# Substitutions in a nanobody designed against a Dyadobacter protein

The target is a nuclear transport factor 2 family protein from an unclassified Dyadobacter.

Target sequence: MIQNSVPHYMGNLAASLPKIECVKGFIKAIWNENNHTEISNFLHDDFTDHSLPFTSLQGKAGLLIYLKELAKKVYHNTEILELSTLDELVICKIRIVTKLLGDKGNESIRPEIIDGYRDFRMSDGKIIGHWENDLRGGY

Starting nanobody, numbered sequentially rather than by an antibody scheme: EVQLVESGGGLVQAGESLRLSCAASGSFSSIQVVGWYRQPPGKQREGVAAIKSGVITFYAESVKGRFAISKANAKNTVYLQMNSLRPEDTAVYYCKVLHNGVNYWGQGTQVTVSS

All structures and binding effects here are computed, not measured.

## The binder's CDR1 and CDR2

Trial 1. Binder Ser30 grazes target Gly137, while binder Phe58 rests against target Pro53, Phe54, Leu57 and Tyr66. Do S30D and F58V together reduce predicted affinity?

Result: Yes, it seems to fall sharply, and no reliable pose emerges. Valine may be too small for this hydrophobic patch, but the new charge could also be responsible.

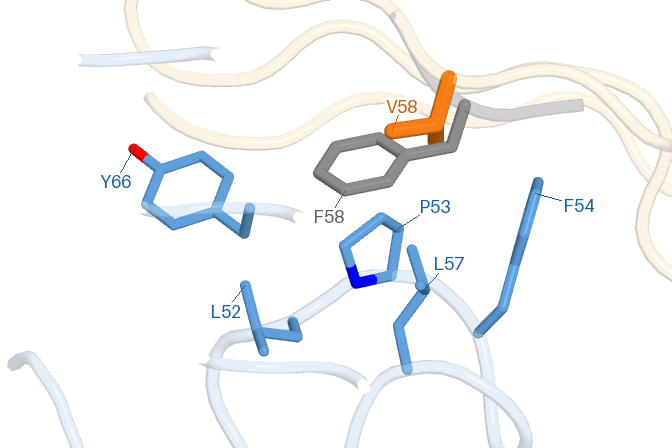
F58V beside target Pro53, Phe54, Leu57 and Tyr66, with the old side chain gray, the new one orange and the target blue. Each close-up shows one of several predicted models, with close polar atoms joined by dashes; the text goes by what most predictions agree on, which may be fewer bonds.

Trial 2. Binder Ile56 lies against Tyr66, Glu69, Leu70 and Lys73 of a target helix. With I56D and F58Y, would the complex be more or less stable?

Result: Much less stable, by prediction, with no dependable pose. Aspartate plausibly clashes in charge with target Glu69 and suits Leu70 poorly, though the two substitutions cannot be separated.

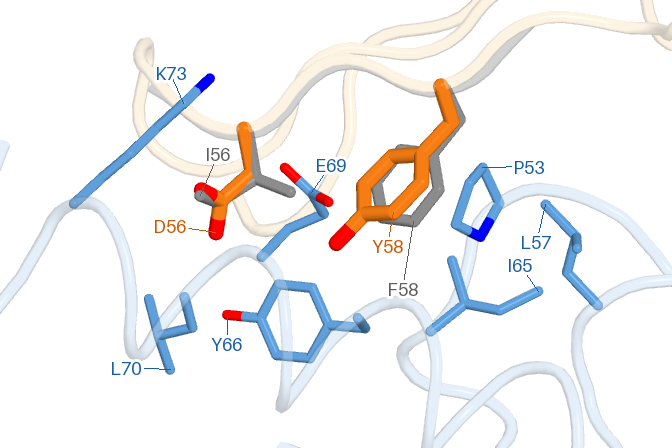
I56D and F58Y, laid onto the earlier pose, near target Pro53, Tyr66, Glu69 and Leu70.

Trial 3. What consequence does I56V alone, against that same helix, have for binding?

Result: Predicted binding strengthens, and this design becomes the incumbent, the best so far and the base for further substitutions. Val56 keeps target Tyr66, Glu69 and Leu70 but releases Lys73. Binder Val55 gains a backbone hydrogen bond to Lys73 while leaving target Leu100. The shorter side chain may let the loop settle better.

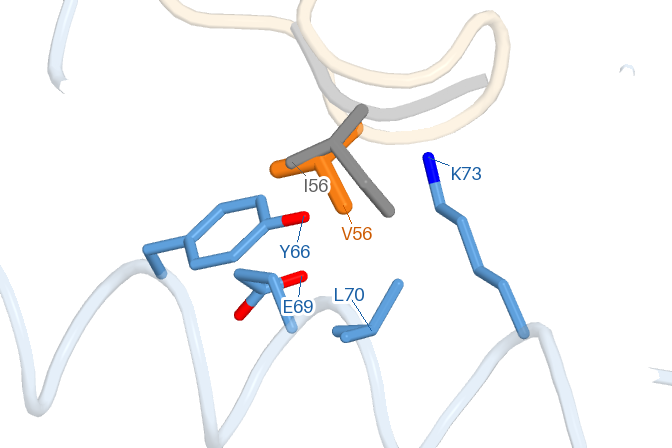
I56V beside target Tyr66, Glu69, Leu70 and Lys73.

Trial 4. Binder Val33 sits against target Pro53. Does V33S reduce affinity?

Result: No, predicted affinity rises, and V33S joins I56V in the incumbent. Ser33 only brushes target Ser51 and Pro53, but binder Ser29 and Ile31 now reach target Leu135, and Ser29 hydrogen-bonds to the Gly137 backbone. Removing bulk may let CDR1 reseat, outweighing the loss of binder Gln32's packing on Leu135 and binder Tyr37's bond to the Pro53 backbone.

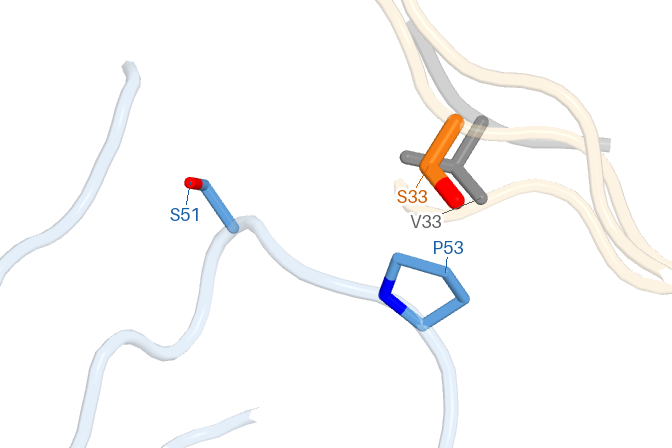
V33S beside target Ser51 and Pro53.

## Binder position 58 and the nearby loops

Trial 5. Binder Val55 touches and hydrogen-bonds to target Lys73, and binder Phe58 covers its hydrophobic patch. Would V55G with F58L make the complex more or less stable?

Result: Far less stable in the prediction, and the pose moves. Gly55 scarcely reaches Lys73, Leu58 keeps only target Pro53 and Leu57, and binder Ser29 loses its hold. Either substitution could contribute.

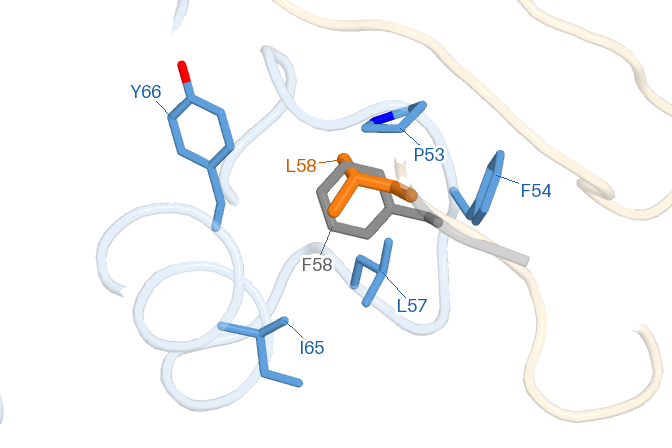
F58L near target Pro53, Phe54, Leu57 and Tyr66.

Trial 6. What does F58L alone, on that patch, do to binding?

Result: Predicted binding weakens. Leu58 retains target Pro53, Leu57 and Tyr66 but misses Phe54, and binder Ser29 again detaches. Leucine probably cannot replace the ring's broad surface. The drop is smaller than in trial 5, suggesting that glycine added to the cost there.

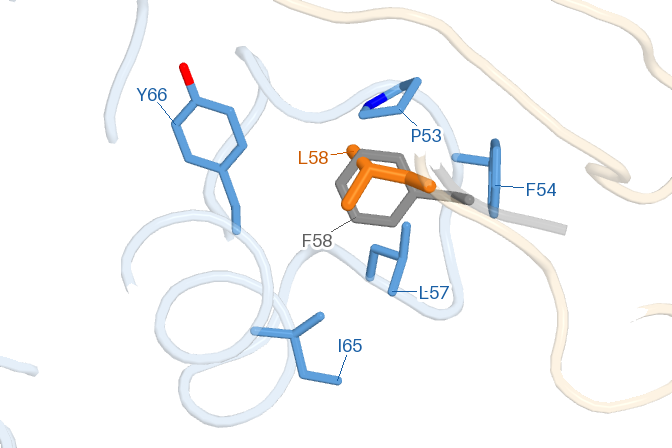
F58L on its own, near target Pro53, Phe54, Leu57 and Tyr66.

Trial 7. Do V55A and F58Y, replacing the binder's contacts with target Lys73 and the Phe54 patch, reduce affinity?

Result: Yes, predicted affinity declines. Ala55 preserves both interactions with Lys73, while Tyr58 keeps target Pro53, Phe54 and Leu57 but loses Tyr66. The hydroxyl may fit poorly, although alanine is not ruled out as the cause.

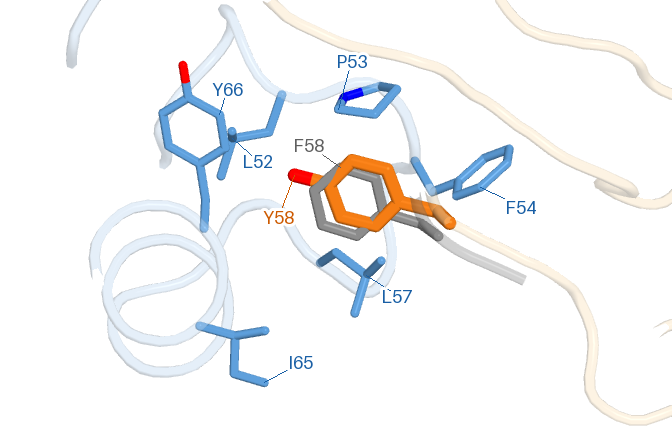
F58Y near target Pro53, Phe54, Leu57 and Tyr66.

Trial 8. Binder Gln32, in CDR1, now only skims target Leu135. Would Q32L make the complex more or less stable?

Result: Less stable, as modelled. Leu32 finds no lasting partner. Binder Ser30 gains a bond to the target Gly137 backbone, but Ser29 loses Leu135, Arg136 and Gly137, so the cost may lie in a disturbed loop.

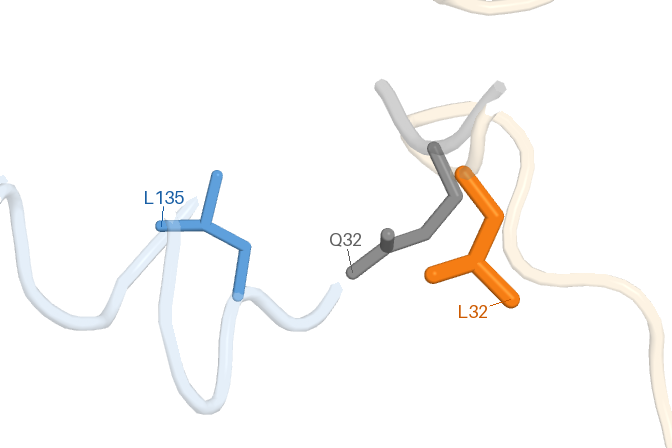
Q32L near target Leu135.

Trial 9. How does F58M, on the patch around target Phe54, affect binding?

Result: Binding is expected to weaken. Like leucine, methionine reaches target Pro53, Leu57 and Tyr66 but not Phe54, and binder Ser29 lets go. Hydrophobicity alone appears insufficient here.

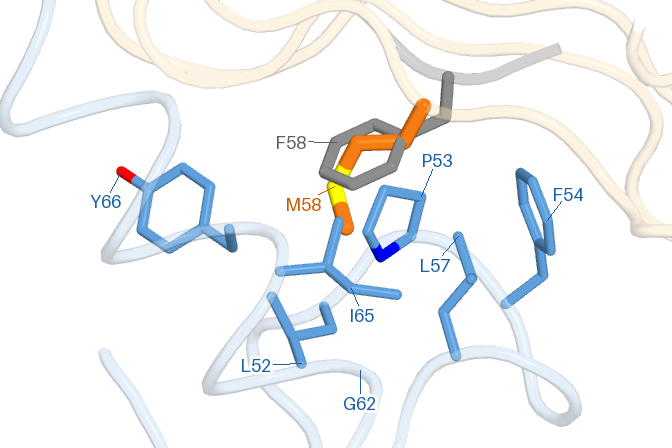
F58M near target Pro53, Phe54, Leu57 and Tyr66.

## Around the target's C-terminal stretch

Trial 10. Binder Gly101, in CDR3, lightly touches target Glu132 and Asn133. Does G101T reduce affinity?

Result: No, predicted affinity seems steady, and the incumbent stays. Thr101 meets target Trp131 and Asn133, while binder Ser29 slips off Leu135. The gain and loss may cancel.

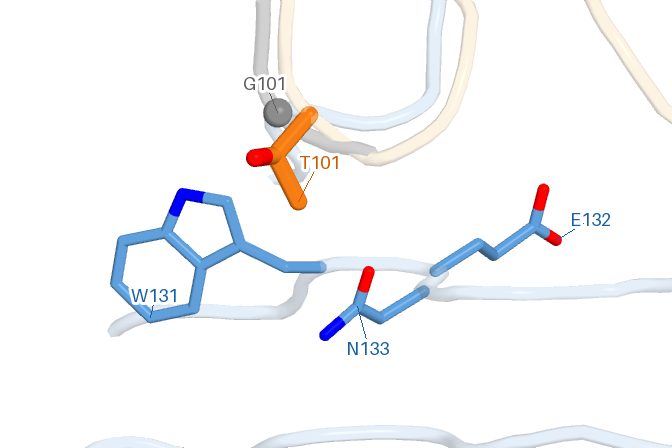
G101T beside target Trp131, Glu132 and Asn133.

Trial 11. With V55L in place of the binder valine at target Lys73, would the complex be more or less stable?

Result: About equally stable by prediction, so V55L is not kept. Leu55 exchanges Lys73 for target Val74, Leu100 and Tyr139. This site seems to tolerate a larger hydrophobic residue without rewarding it.

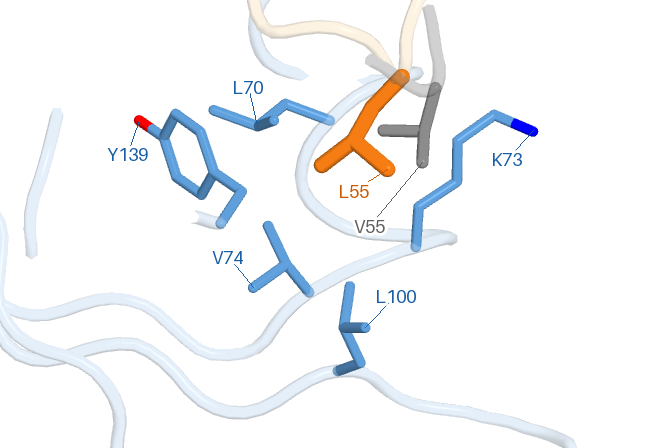
V55L among target Lys73, Val74, Leu100 and Tyr139.

Trial 12. Binder Ser30 now hydrogen-bonds to the backbones of target Gly137 and Tyr139 and leans on Tyr139. What consequence does S30N have for binding?

Result: Modelled binding weakens. Asn30 makes only glancing contact with target Leu135, Arg136 and Gly137, binder Ser29 detaches, and new hydrogen bonds elsewhere do not compensate. Serine's small size probably suits this close approach.

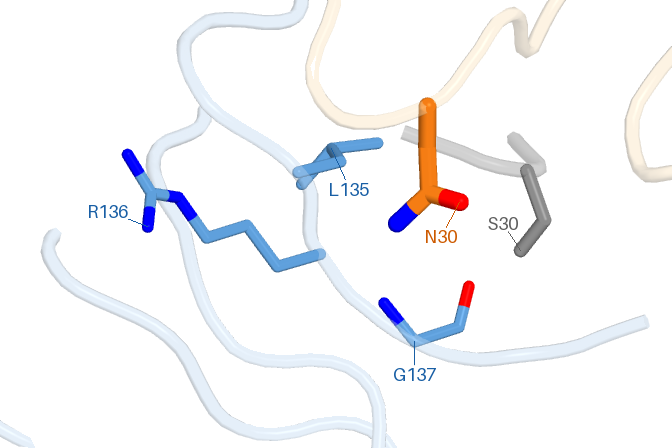
S30N near target Leu135, Arg136 and Gly137, with the old binder laid onto the new pose.

Trial 13. Binder Lys52 forms a salt bridge with target Glu132, bonds to the Ser51 backbone and touches Leu52 and Tyr66. Binder Asn100 touches target Asn133 and bonds to the Asp134 backbone. Do K52R and N100Y reduce affinity?

Result: Yes, predicted affinity drops steeply, and the binder has no credible placement. Both replacements are bulkier and may crowd these polar contacts, but neither can be blamed individually.

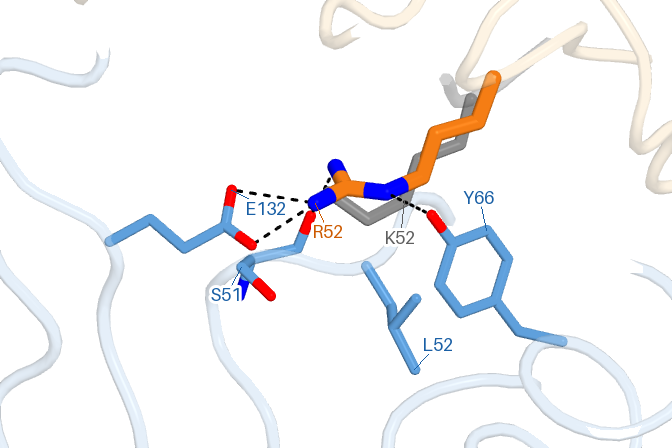
K52R near target Ser51, Leu52, Tyr66 and Glu132.

Trial 14. Would N100H alone, beside target Asn133 and Asp134, make the complex more or less stable?

Result: Less stable, computationally. His100 touches and hydrogen-bonds to Asp134, but gives up its backbone and Asn133. Binder Ser29 also disengages. Asparagine's compact amide may fit this stretch better than a ring.

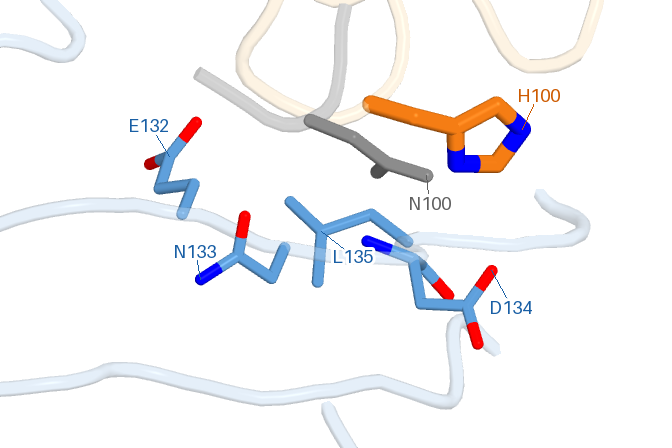
N100H beside target Asn133, Asp134 and Leu135.

Trial 15. Binder Ser53 hydrogen-bonds to target Tyr66 and Tyr139, and binder Leu98 rests on target Ser51. What do S53W and L98I do to binding?

Result: Predicted binding strengthens, and both enter the incumbent. Trp53 keeps a bond to Tyr66 and nestles among target Tyr66, Leu70, Val74, His76, Thr98 and Ile114. Ile98 only grazes target residues 50 to 53, and binder Phe58 trades target Pro53 for Glu69. Filling a largely hydrophobic pocket is a plausible explanation, but neither substitution is tested alone.

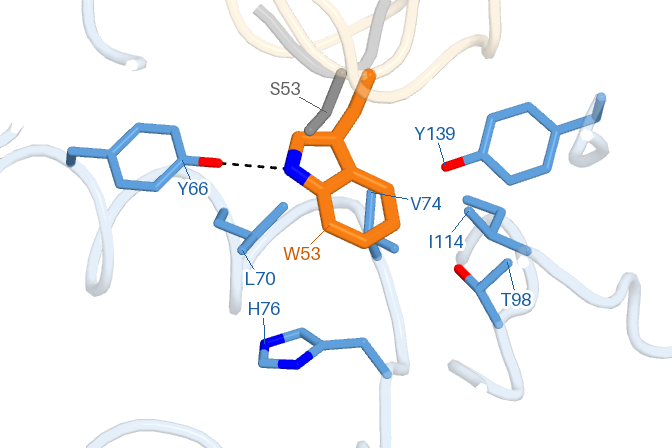
S53W among target Tyr66, Leu70, Val74, His76, Thr98 and Ile114.

## The whole interface

The best design carries V33S, S53W, I56V and L98I. It has a confidently modelled interface and is predicted to bind far better than the starting nanobody.

Final sequence: EVQLVESGGGLVQAGESLRLSCAASGSFSSIQSVGWYRQPPGKQREGVAAIKWGVVTFYAESVKGRFAISKANAKNTVYLQMNSLRPEDTAVYYCKVIHNGVNYWGQGTQVTVSS

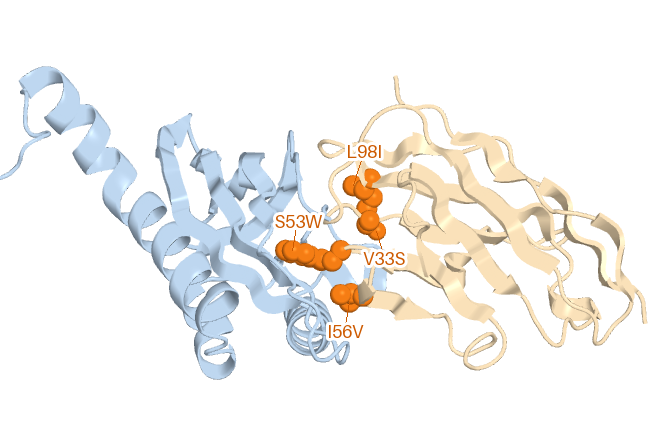
The final complex, with the target pale blue, the binder pale orange and the changed side chains as orange spheres.

The predictions favor a largely hydrophobic CDR2: phenylalanine at binder position 58 against target Phe54, Leu57 and Tyr66, valine at 56 against the helix, and valine or leucine at 55. Tryptophan at 53, favored together with isoleucine at 98, fills the pocket by target Leu70 and Ile114.

On the polar side, they favor keeping binder Lys52 paired with target Glu132 and binder Asn100 at the Asp134 backbone. Serines at binder positions 29, 30 and 33 go with a CDR1 seated along target Leu135 to Tyr139, and Ser29's hold there disappears in many of the weaker predictions.

They disfavor leucine or methionine at binder position 58, asparagine at 30, leucine at 32 and histidine at 100. Aspartate at 30 or 56, glycine or alanine at 55, valine or tyrosine at 58, arginine at 52 and tyrosine at 100 are also suspect, though each appears only in a pair.